# Side-chain replacements in a nanobody against a bacterial archease domain-containing protein

The nanobody covers a surface of a bacterial archease domain-containing protein made up of the N-terminal strands, an adjacent helix and the loop that follows it, and residues from later in the chain, including the C-terminus. All structures and outcomes here come from computational prediction, not from an assay.

Target sequence: MIEFIDHTADVGIRVKAKSLEELFKEAAYGLLNIMFSFERDSFPLEEEVLIKLSAEDPEELLIAWLNELIYLFESKYYAFRNIKIMEITETTLKAKVECFKVRKEEVVCYVKSATYHNLSLHRTADGFYEATVIFDI

Starting nanobody: QVQLQESGGGLVQAGGSLRLSCAASGSISDFFMLGWYRQAPGKQREFVAISILSHLNYAGSVKGRFTISRDNAKNTVYLQMNSLEPEDTAVYYCNVREFWTSYWGQGTQVTVSA

The two are predicted to dock like this:
Amino acid sequence: MIEFIDHTADVGIRVKAKSLEELFKEAAYGLLNIMFSFERDSFPLEEEVLIKLSAEDPEELLIAWLNELIYLFESKYYAFRNIKIMEITETTLKAKVECFKVRKEEVVCYVKSATYHNLSLHRTADGFYEATVIFDI
Amino acid sequence: QVQLQESGGGLVQAGGSLRLSCAASGSISDFFMLGWYRQAPGKQREFVAISILSHLNYAGSVKGRFTISRDNAKNTVYLQMNSLEPEDTAVYYCNVREFWTSYWGQGTQVTVSA
Repeated sequence: MIEFIDHTADVGIRVKAKSLEELFKEAAYGLLNIMFSFERDSFPLEEEVLIKLSAEDPEELLIAWLNELIYLFESKYYAFRNIKIMEITETTLKAKVECFKVRKEEVVCYVKSATYHNLSLHRTADGFYEATVIFDI
Repeated sequence: QVQLQESGGGLVQAGGSLRLSCAASGSISDFFMLGWYRQAPGKQREFVAISILSHLNYAGSVKGRFTISRDNAKNTVYLQMNSLEPEDTAVYYCNVREFWTSYWGQGTQVTVSA
């Protein structure tokens, strides 16, 4: 479940999921929904990108994950149609991302970064994971 | 399900102004993204102006000339188009979006003569 939240002149997401794997995937798709307009009916594979990350804790790992995806979007105009999480712990991530090429007119928002502002990732009382991320746009 | 109805299009001379309206059949505050897109003959539909929650974003070709706004009490989205150019000629579409689900109006024609 993804909720889009307003924060000053920026935008963010709140994600609740039953696993870290699902949390990271949903966060990525939330980011994509901010940046890209889904107006066409096909997204041909351009490249499958392997992403390996490590961080001090799950919050830093989530920020590193989202910033890597922003980097791919900014540097190569790569969006993603499928994400396979191959390994995930509280400090490590290995994922394959099926990327497709985005046209400039399909970009609706250029996100500069995922930020540490109000960043949270925690276990909820009902055993889910919940995270909040604010994007600098 | 929401229905959208655009109005305010027409023929205008270059340098003129138009104001488009998009009336929604339901609350527009339920959608994280509201906006205007356009499609010229032989081209793909492109975004013109959007509101992502309170954040406003514009296509480079219209920045400084067009202004998106909303009236939540009237469930209406507006596009103020100033300093119109022949290149702005297109069918303009209102869009509202709820994550993966988009709702579109039928479109309104804007024609800018030299």

Numbering is sequential along each chain and follows no antibody scheme. Residues belong to the nanobody unless identified as the target's. Each mutant is made from the best design so far and compared with it.

## CDR contacts with the target's strands and helix

The Ser54Gly+Trp100Met mutant seems, in prediction, to bind far less strongly than the starting design. In CDR2, Ser54 hydrogen-bonds to target Asp6, while in CDR3, Trp100 lies against target Tyr29, Asn33 and Phe38. The mutant cannot be placed reliably, so neither replacement can be singled out, and both are dropped.

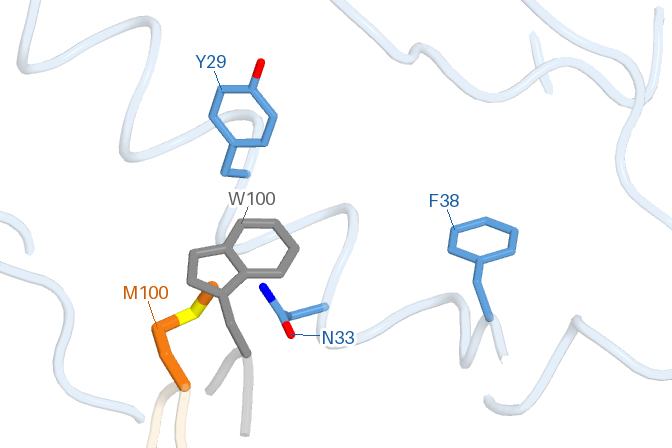
Trp100Met, with the old side chain in gray, the new in orange, and target Tyr29, Asn33 and Phe38 in blue. Only one of the repeated predictions is pictured each time, with dashes for its possible hydrogen bonds; only those that persist from model to model count as bonds in the text.

The model suggests that Phe32Ile leaves affinity far lower than before. The CDR1 ring rests against target Phe4 and Asn33, and a smaller, branched side chain may fail to span them, although the mutant's own contacts are uncertain. Phe32 stays.

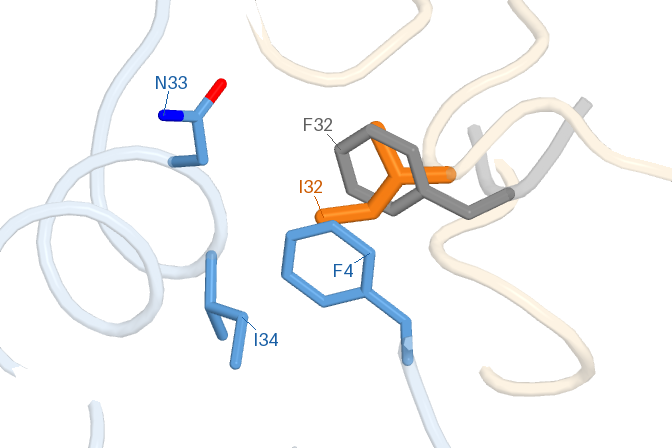
Phe32Ile beside target Phe4, Asn33 and Ile34.

For Phe99Ala, the predicted verdict is an impaired binder. Phe99 in CDR3 contacts target Ile2, Phe4 and Asn33, whereas alanine only grazes the last two, and Trp100 also loses target Phe38. Reduced nonpolar burial is the likely cost, and Phe99 is kept.

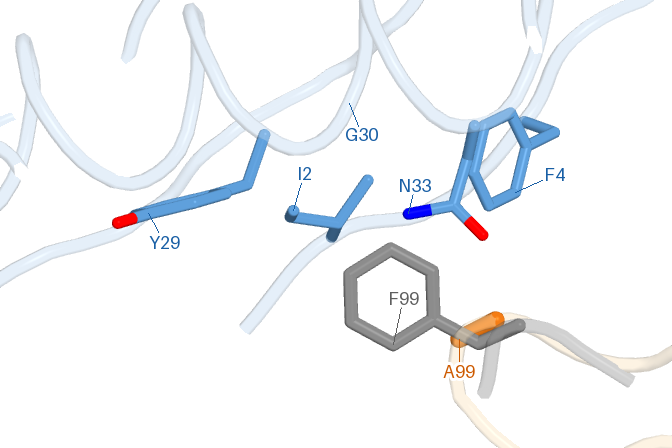
Phe99Ala among target Ile2, Phe4, Tyr29, Gly30 and Asn33.

Arg97Gly+Phe99Tyr appears, as modelled, to bind much more weakly than the starting design. Glycine removes the CDR3 side chain that hydrogen-bonds to the backbone of target Phe36, and tyrosine adds a hydroxyl to the ring beside target Ile2. No dependable complex emerges to distinguish these effects, and the pair is discarded.

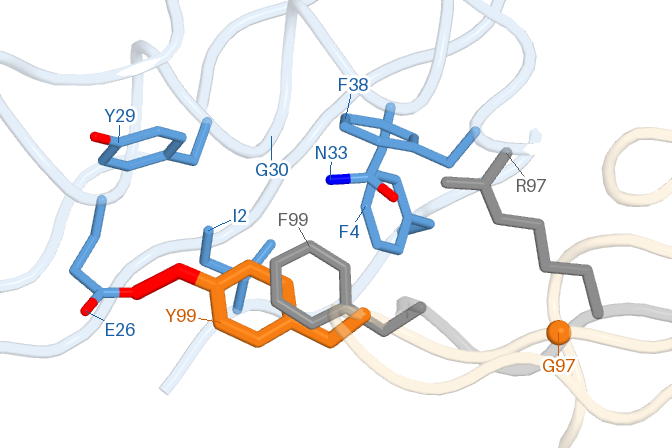
Arg97Gly+Phe99Tyr with target Ile2, Phe4, Glu26, Tyr29, Gly30, Asn33 and Phe38.

The model indicates that Leu53Lys+Arg97Trp sharply lowers affinity. Leu53 in CDR2 lies along target Phe4, Ile5 and Asp6, where lysine would bring a charge to a largely nonpolar contact. Tryptophan puts a rigid ring in place of the arginine bonded to target Phe36. Either could be responsible, since the mutant's placement is unresolved, and the starting design stands.

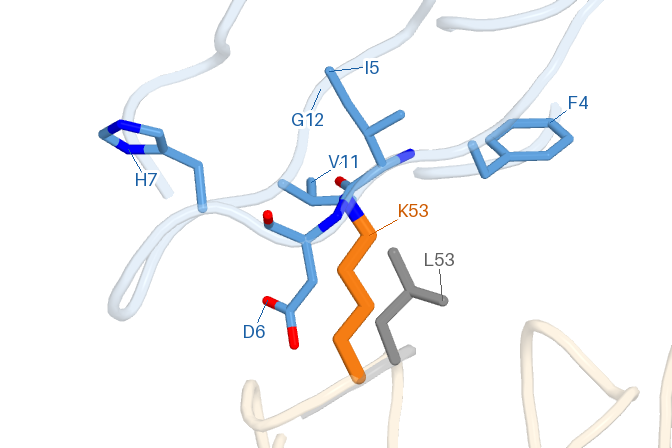
Leu53Lys, laid onto the earlier design's pose, with target Phe4, Ile5, Asp6, His7, Val11 and Gly12.

For Leu53Phe, the computed verdict is an improved binder. Phenylalanine keeps the contacts with target Phe4, Ile5 and Asp6 and also reaches target Val11. Ser54 loses its hydrogen bonds to target Asp6, but broader coverage of the strands plausibly outweighs that loss. This mutant becomes the best design so far.

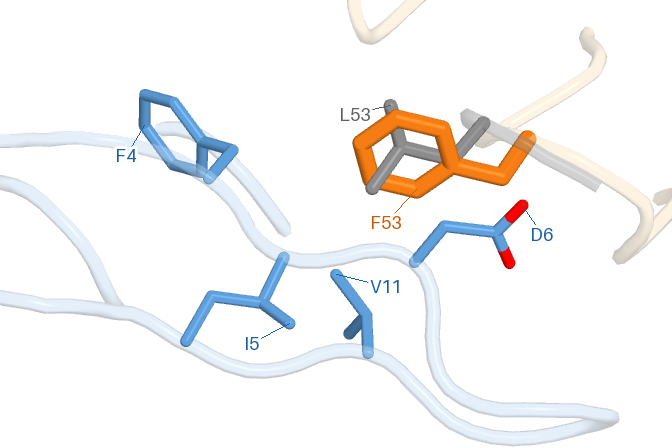
Leu53Phe against target Phe4, Ile5, Asp6 and Val11.

Repeated in this background, Phe99Ala is predicted to bind far less strongly than the best design so far. The ring here contacts target Ile2, Phe4, Tyr29 and Asn33, while alanine merely brushes the last, and Trp100 again loses target Phe38. Phe99 may thus both fill this site and position its neighbour, and it is retained.

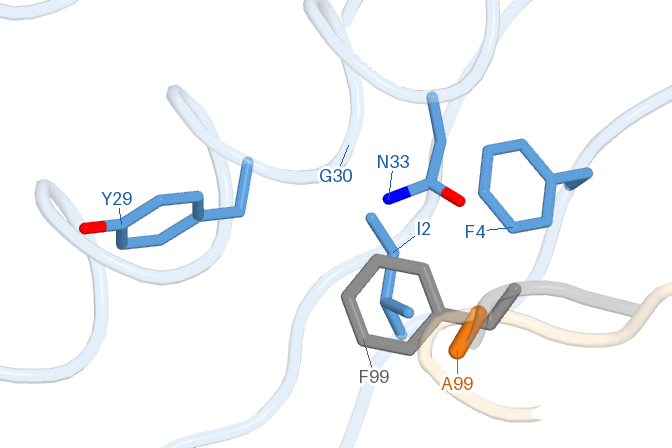
Phe99Ala with target Ile2, Phe4, Tyr29, Gly30 and Asn33.

## The end of the target's helix and the following loop

The model suggests that Met33Arg+Trp100Gln leaves affinity higher than before. In CDR1, Met33 only skims target Asn33, Ile34 and Val108, whereas arginine lies against target Ser37 and hydrogen-bonds to the backbone of target Asn33, Phe36 and Ser37. Carbonyls exposed at a helix end are natural partners for its guanidinium group. Gln100 gives up the tryptophan's packing and keeps just a faint contact with target Tyr29.

In the framework, Tyr37 trades packing against target Ser37 for a bond to its backbone, Phe47 gains contact with that serine, and Arg45 bonds to the backbone of target Glu39. Ile52 loses target Cys109, and Asn57 loses its bond to target Val108. The contacts point toward arginine, but neither replacement is isolated here. Both are carried forward with Leu53Phe.

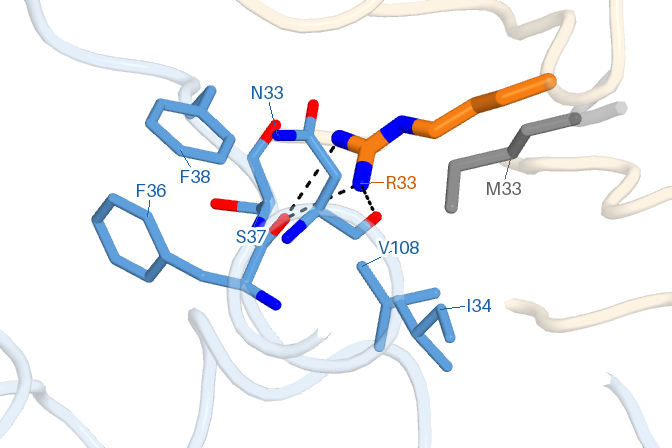
Met33Arg with target Asn33, Ile34, Phe36, Ser37, Phe38 and Val108.

For Arg33Leu, the predicted verdict is a severely impaired binder. A leucine side chain cannot donate arginine's hydrogen bonds to the target backbone, and the mutant finds no convincing position. This single replacement supports an important role for Arg33 in this background, and the arginine stays.

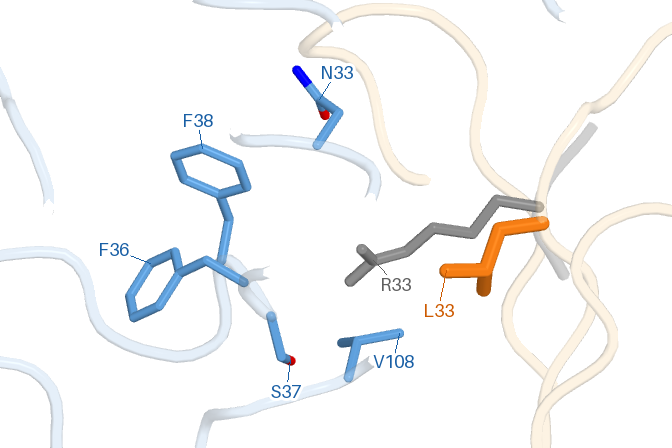
Arg33Leu near target Asn33, Phe36, Ser37, Phe38 and Val108.

## The CDRs on either side of the helix

Ser54Arg+Arg97Tyr seems, by computation, to bind far less strongly than the best design so far. Ser54 is by now only marginally in contact with target Asp6, while Arg97 hydrogen-bonds to target Asn33 and leans on target Phe38. The mutant's geometry is too uncertain to assign the loss, and neither replacement is kept.

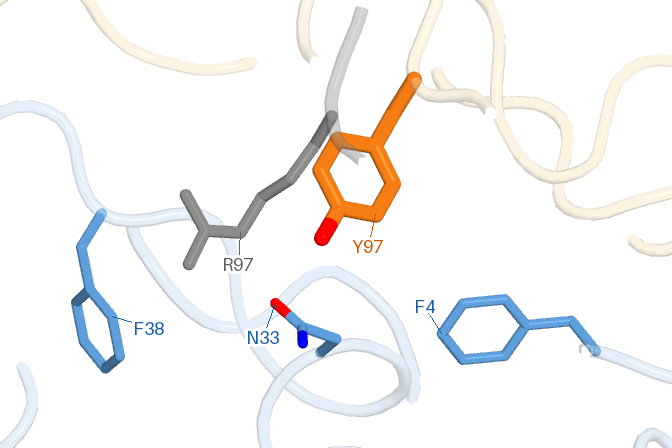
Arg97Tyr beside target Phe4, Asn33 and Phe38.

According to the model, Ile50Met+Phe99Tyr leaves affinity much lower. Methionine loosens the CDR2 contact with target Val108, and Ile52 loses target Ile34. Tyrosine stays against target Ile2 and Tyr29 and hydrogen-bonds to target Glu26, but the bond from its own backbone to target Asn33 disappears. Asn57 regains its bond to target Val108. The added bonds apparently fail to offset the losses, and the pair is dropped.

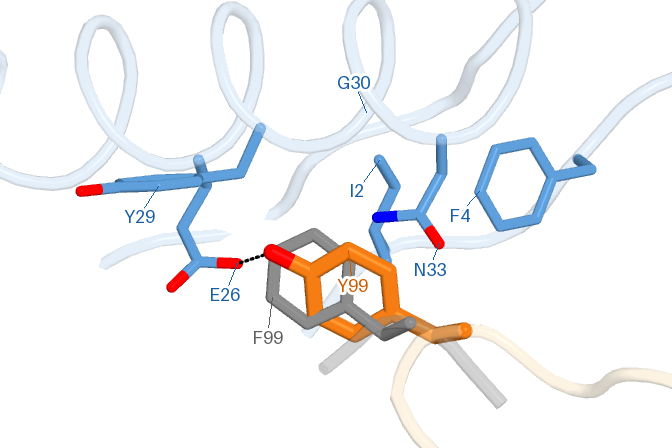
Phe99Tyr among target Ile2, Phe4, Glu26, Tyr29, Gly30 and Asn33.

Arg33Tyr+Phe53Ile is computed to be a greatly impaired binder. Tyrosine is unlikely to reproduce arginine's bonds to the target backbone, and isoleucine offers the target strands less surface than phenylalanine. Both explanations are inferences, as no trustworthy complex is obtained, and the design is unchanged.

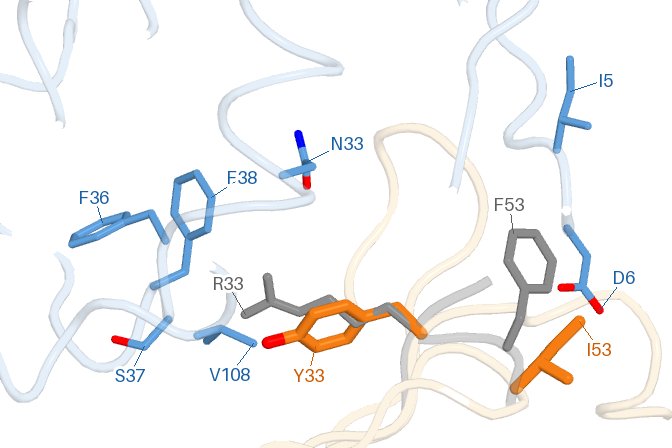
Arg33Tyr+Phe53Ile, laid onto the earlier design's pose, with target Ile5, Asp6, Asn33, Phe36, Ser37, Phe38 and Val108.

Arg97Tyr alone is expected to bind far less strongly than the best design so far. Its placement is again unreliable, perhaps because a rigid ring cannot reach target Asn33 and Phe38 as flexible arginine does. Arg97 stays. Since this replacement suffices for a large loss, the earlier pair says little about Ser54Arg.

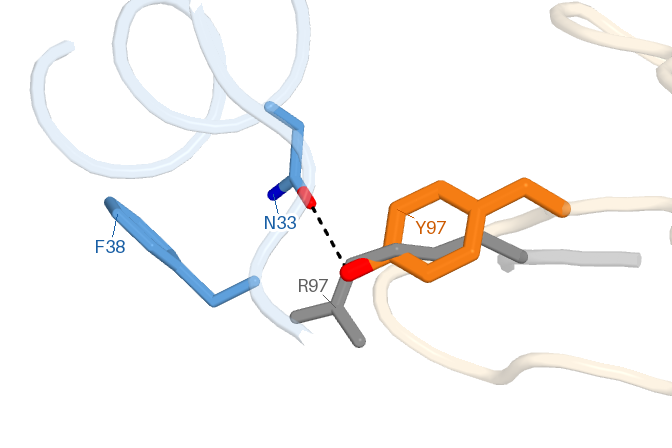
Arg97Tyr with target Asn33 and Phe38.

The model suggests that Ile50Arg+Phe53Glu leaves affinity far lower than before. Both replacements put charges at nonpolar contacts, arginine beside target Val108 and glutamate beside target Phe4, Ile5 and Val11, where target Asp6 may also repel it. Without a reliable structure their effects cannot be separated, and neither is kept.

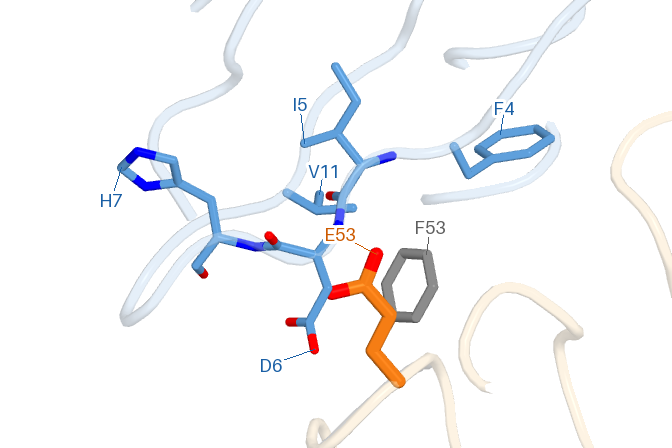
Phe53Glu, laid onto the earlier design's pose, with target Phe4, Ile5, Asp6, His7 and Val11.

For Arg97Leu+Phe99Ser, the predicted verdict is a severely impaired binder. Leucine touches target Asn33 without arginine's hydrogen bond or its contact with target Phe38. Serine bonds to the backbone of target Ile2 but forfeits the ring's packing against target Ile2, Glu26 and Tyr29. Arg33 and Tyr37 also lose their bonds to the backbone of target Ser37, as does Arg45 with target Glu39. New contacts from Tyr37 to target Ser37 and from Ile52 to target Cys109 seem insufficient, and the pair is discarded.

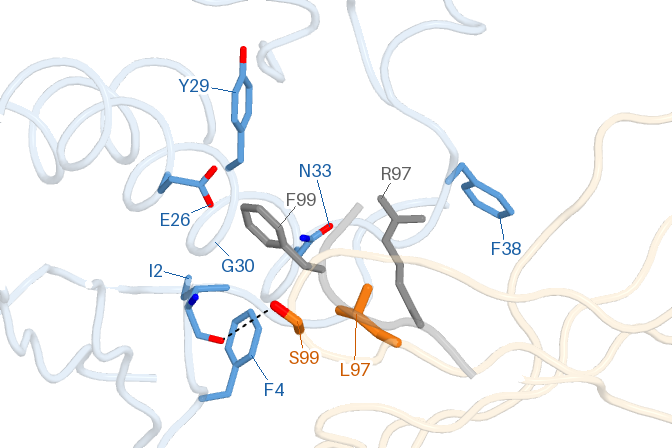
Arg97Leu+Phe99Ser with target Ile2, Phe4, Glu26, Tyr29, Gly30, Asn33 and Phe38.

Arg33Tyr+His55Asn appears, as modelled, to bind far less strongly than the best design so far. His55 in CDR2 rests against target Ala9 and Ile137 and bonds to the backbone of target Asp10. Asparagine may be too small for these contacts, but losing Arg33 could equally explain the result. The mutant's orientation is uncertain, and both replacements are dropped.

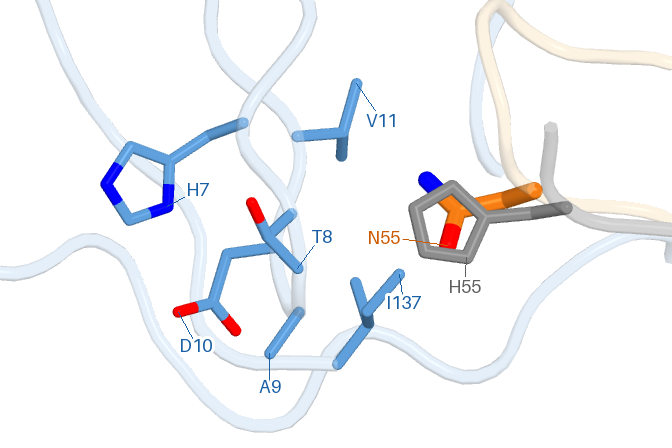
His55Asn with target His7, Thr8, Ala9, Asp10, Val11 and Ile137.

The model indicates that Arg33Ser+Phe53Thr greatly reduces affinity. Serine makes no consistent contact with the target, and threonine retains only target Phe4, probably because both are too short. Tyr37 and Arg45 lose their bonds to the target backbone, and Phe47 loses target Ser37. New bonds from Tyr37, Asn57 and Arg97 apparently do not compensate, and the pair is rejected.

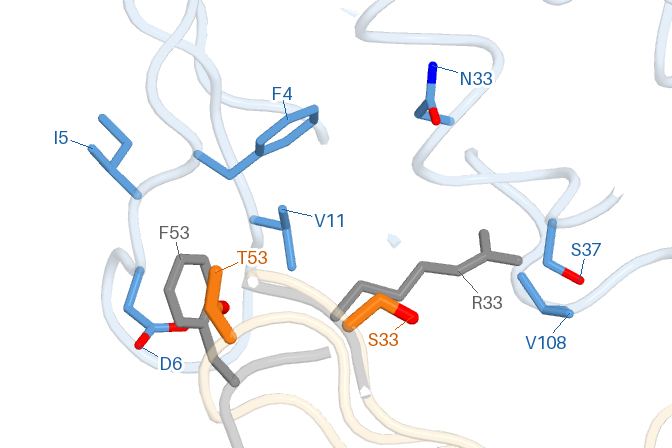
Arg33Ser+Phe53Thr with target Phe4, Ile5, Asp6, Val11, Asn33, Ser37 and Val108.

## The interface as a whole

The best design overall carries Met33Arg+Leu53Phe+Trp100Gln and is predicted to bind far more strongly than the starting nanobody, through a confidently modelled interface.

Final nanobody: QVQLQESGGGLVQAGGSLRLSCAASGSISDFFRLGWYRQAPGKQREFVAISIFSHLNYAGSVKGRFTISRDNAKNTVYLQMNSLEPEDTAVYYCNVREFQTSYWGQGTQVTVSA

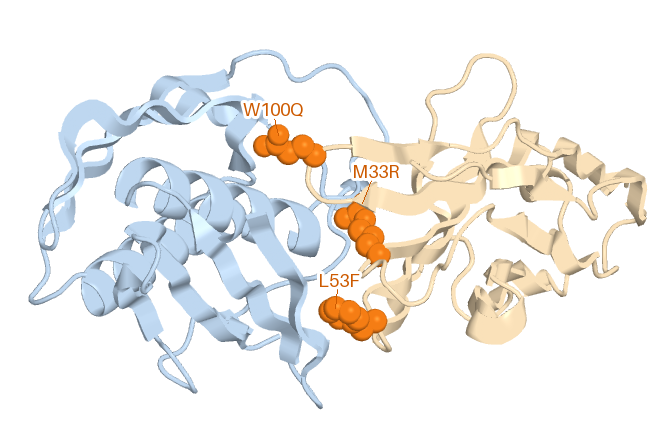
The final complex, with the target in pale blue, the nanobody in pale orange and the replaced side chains as orange spheres.

The predictions favor phenylalanines at nanobody positions 32, 53 and 99, covering the target's N-terminal strands and adjacent helix. They also favor arginine at 33, bonding to the backbone at the helix end, and at 97, between target Asn33 and Phe38. Single replacements support each of these choices. Ile50, His55 and the framework residues Tyr37, Arg45 and Phe47 add contacts whose individual worth is untested, while Trp100 is dispensable, at least alongside Arg33.

The predictions disfavor shrinking the rings at 32 and 99 or replacing either arginine. Small or charged side chains at 53 and tyrosine at 99 also fare poorly, although they appear only in paired replacements. Here, a new hydrogen bond is generally not expected to make up for a lost aromatic or arginine anchor.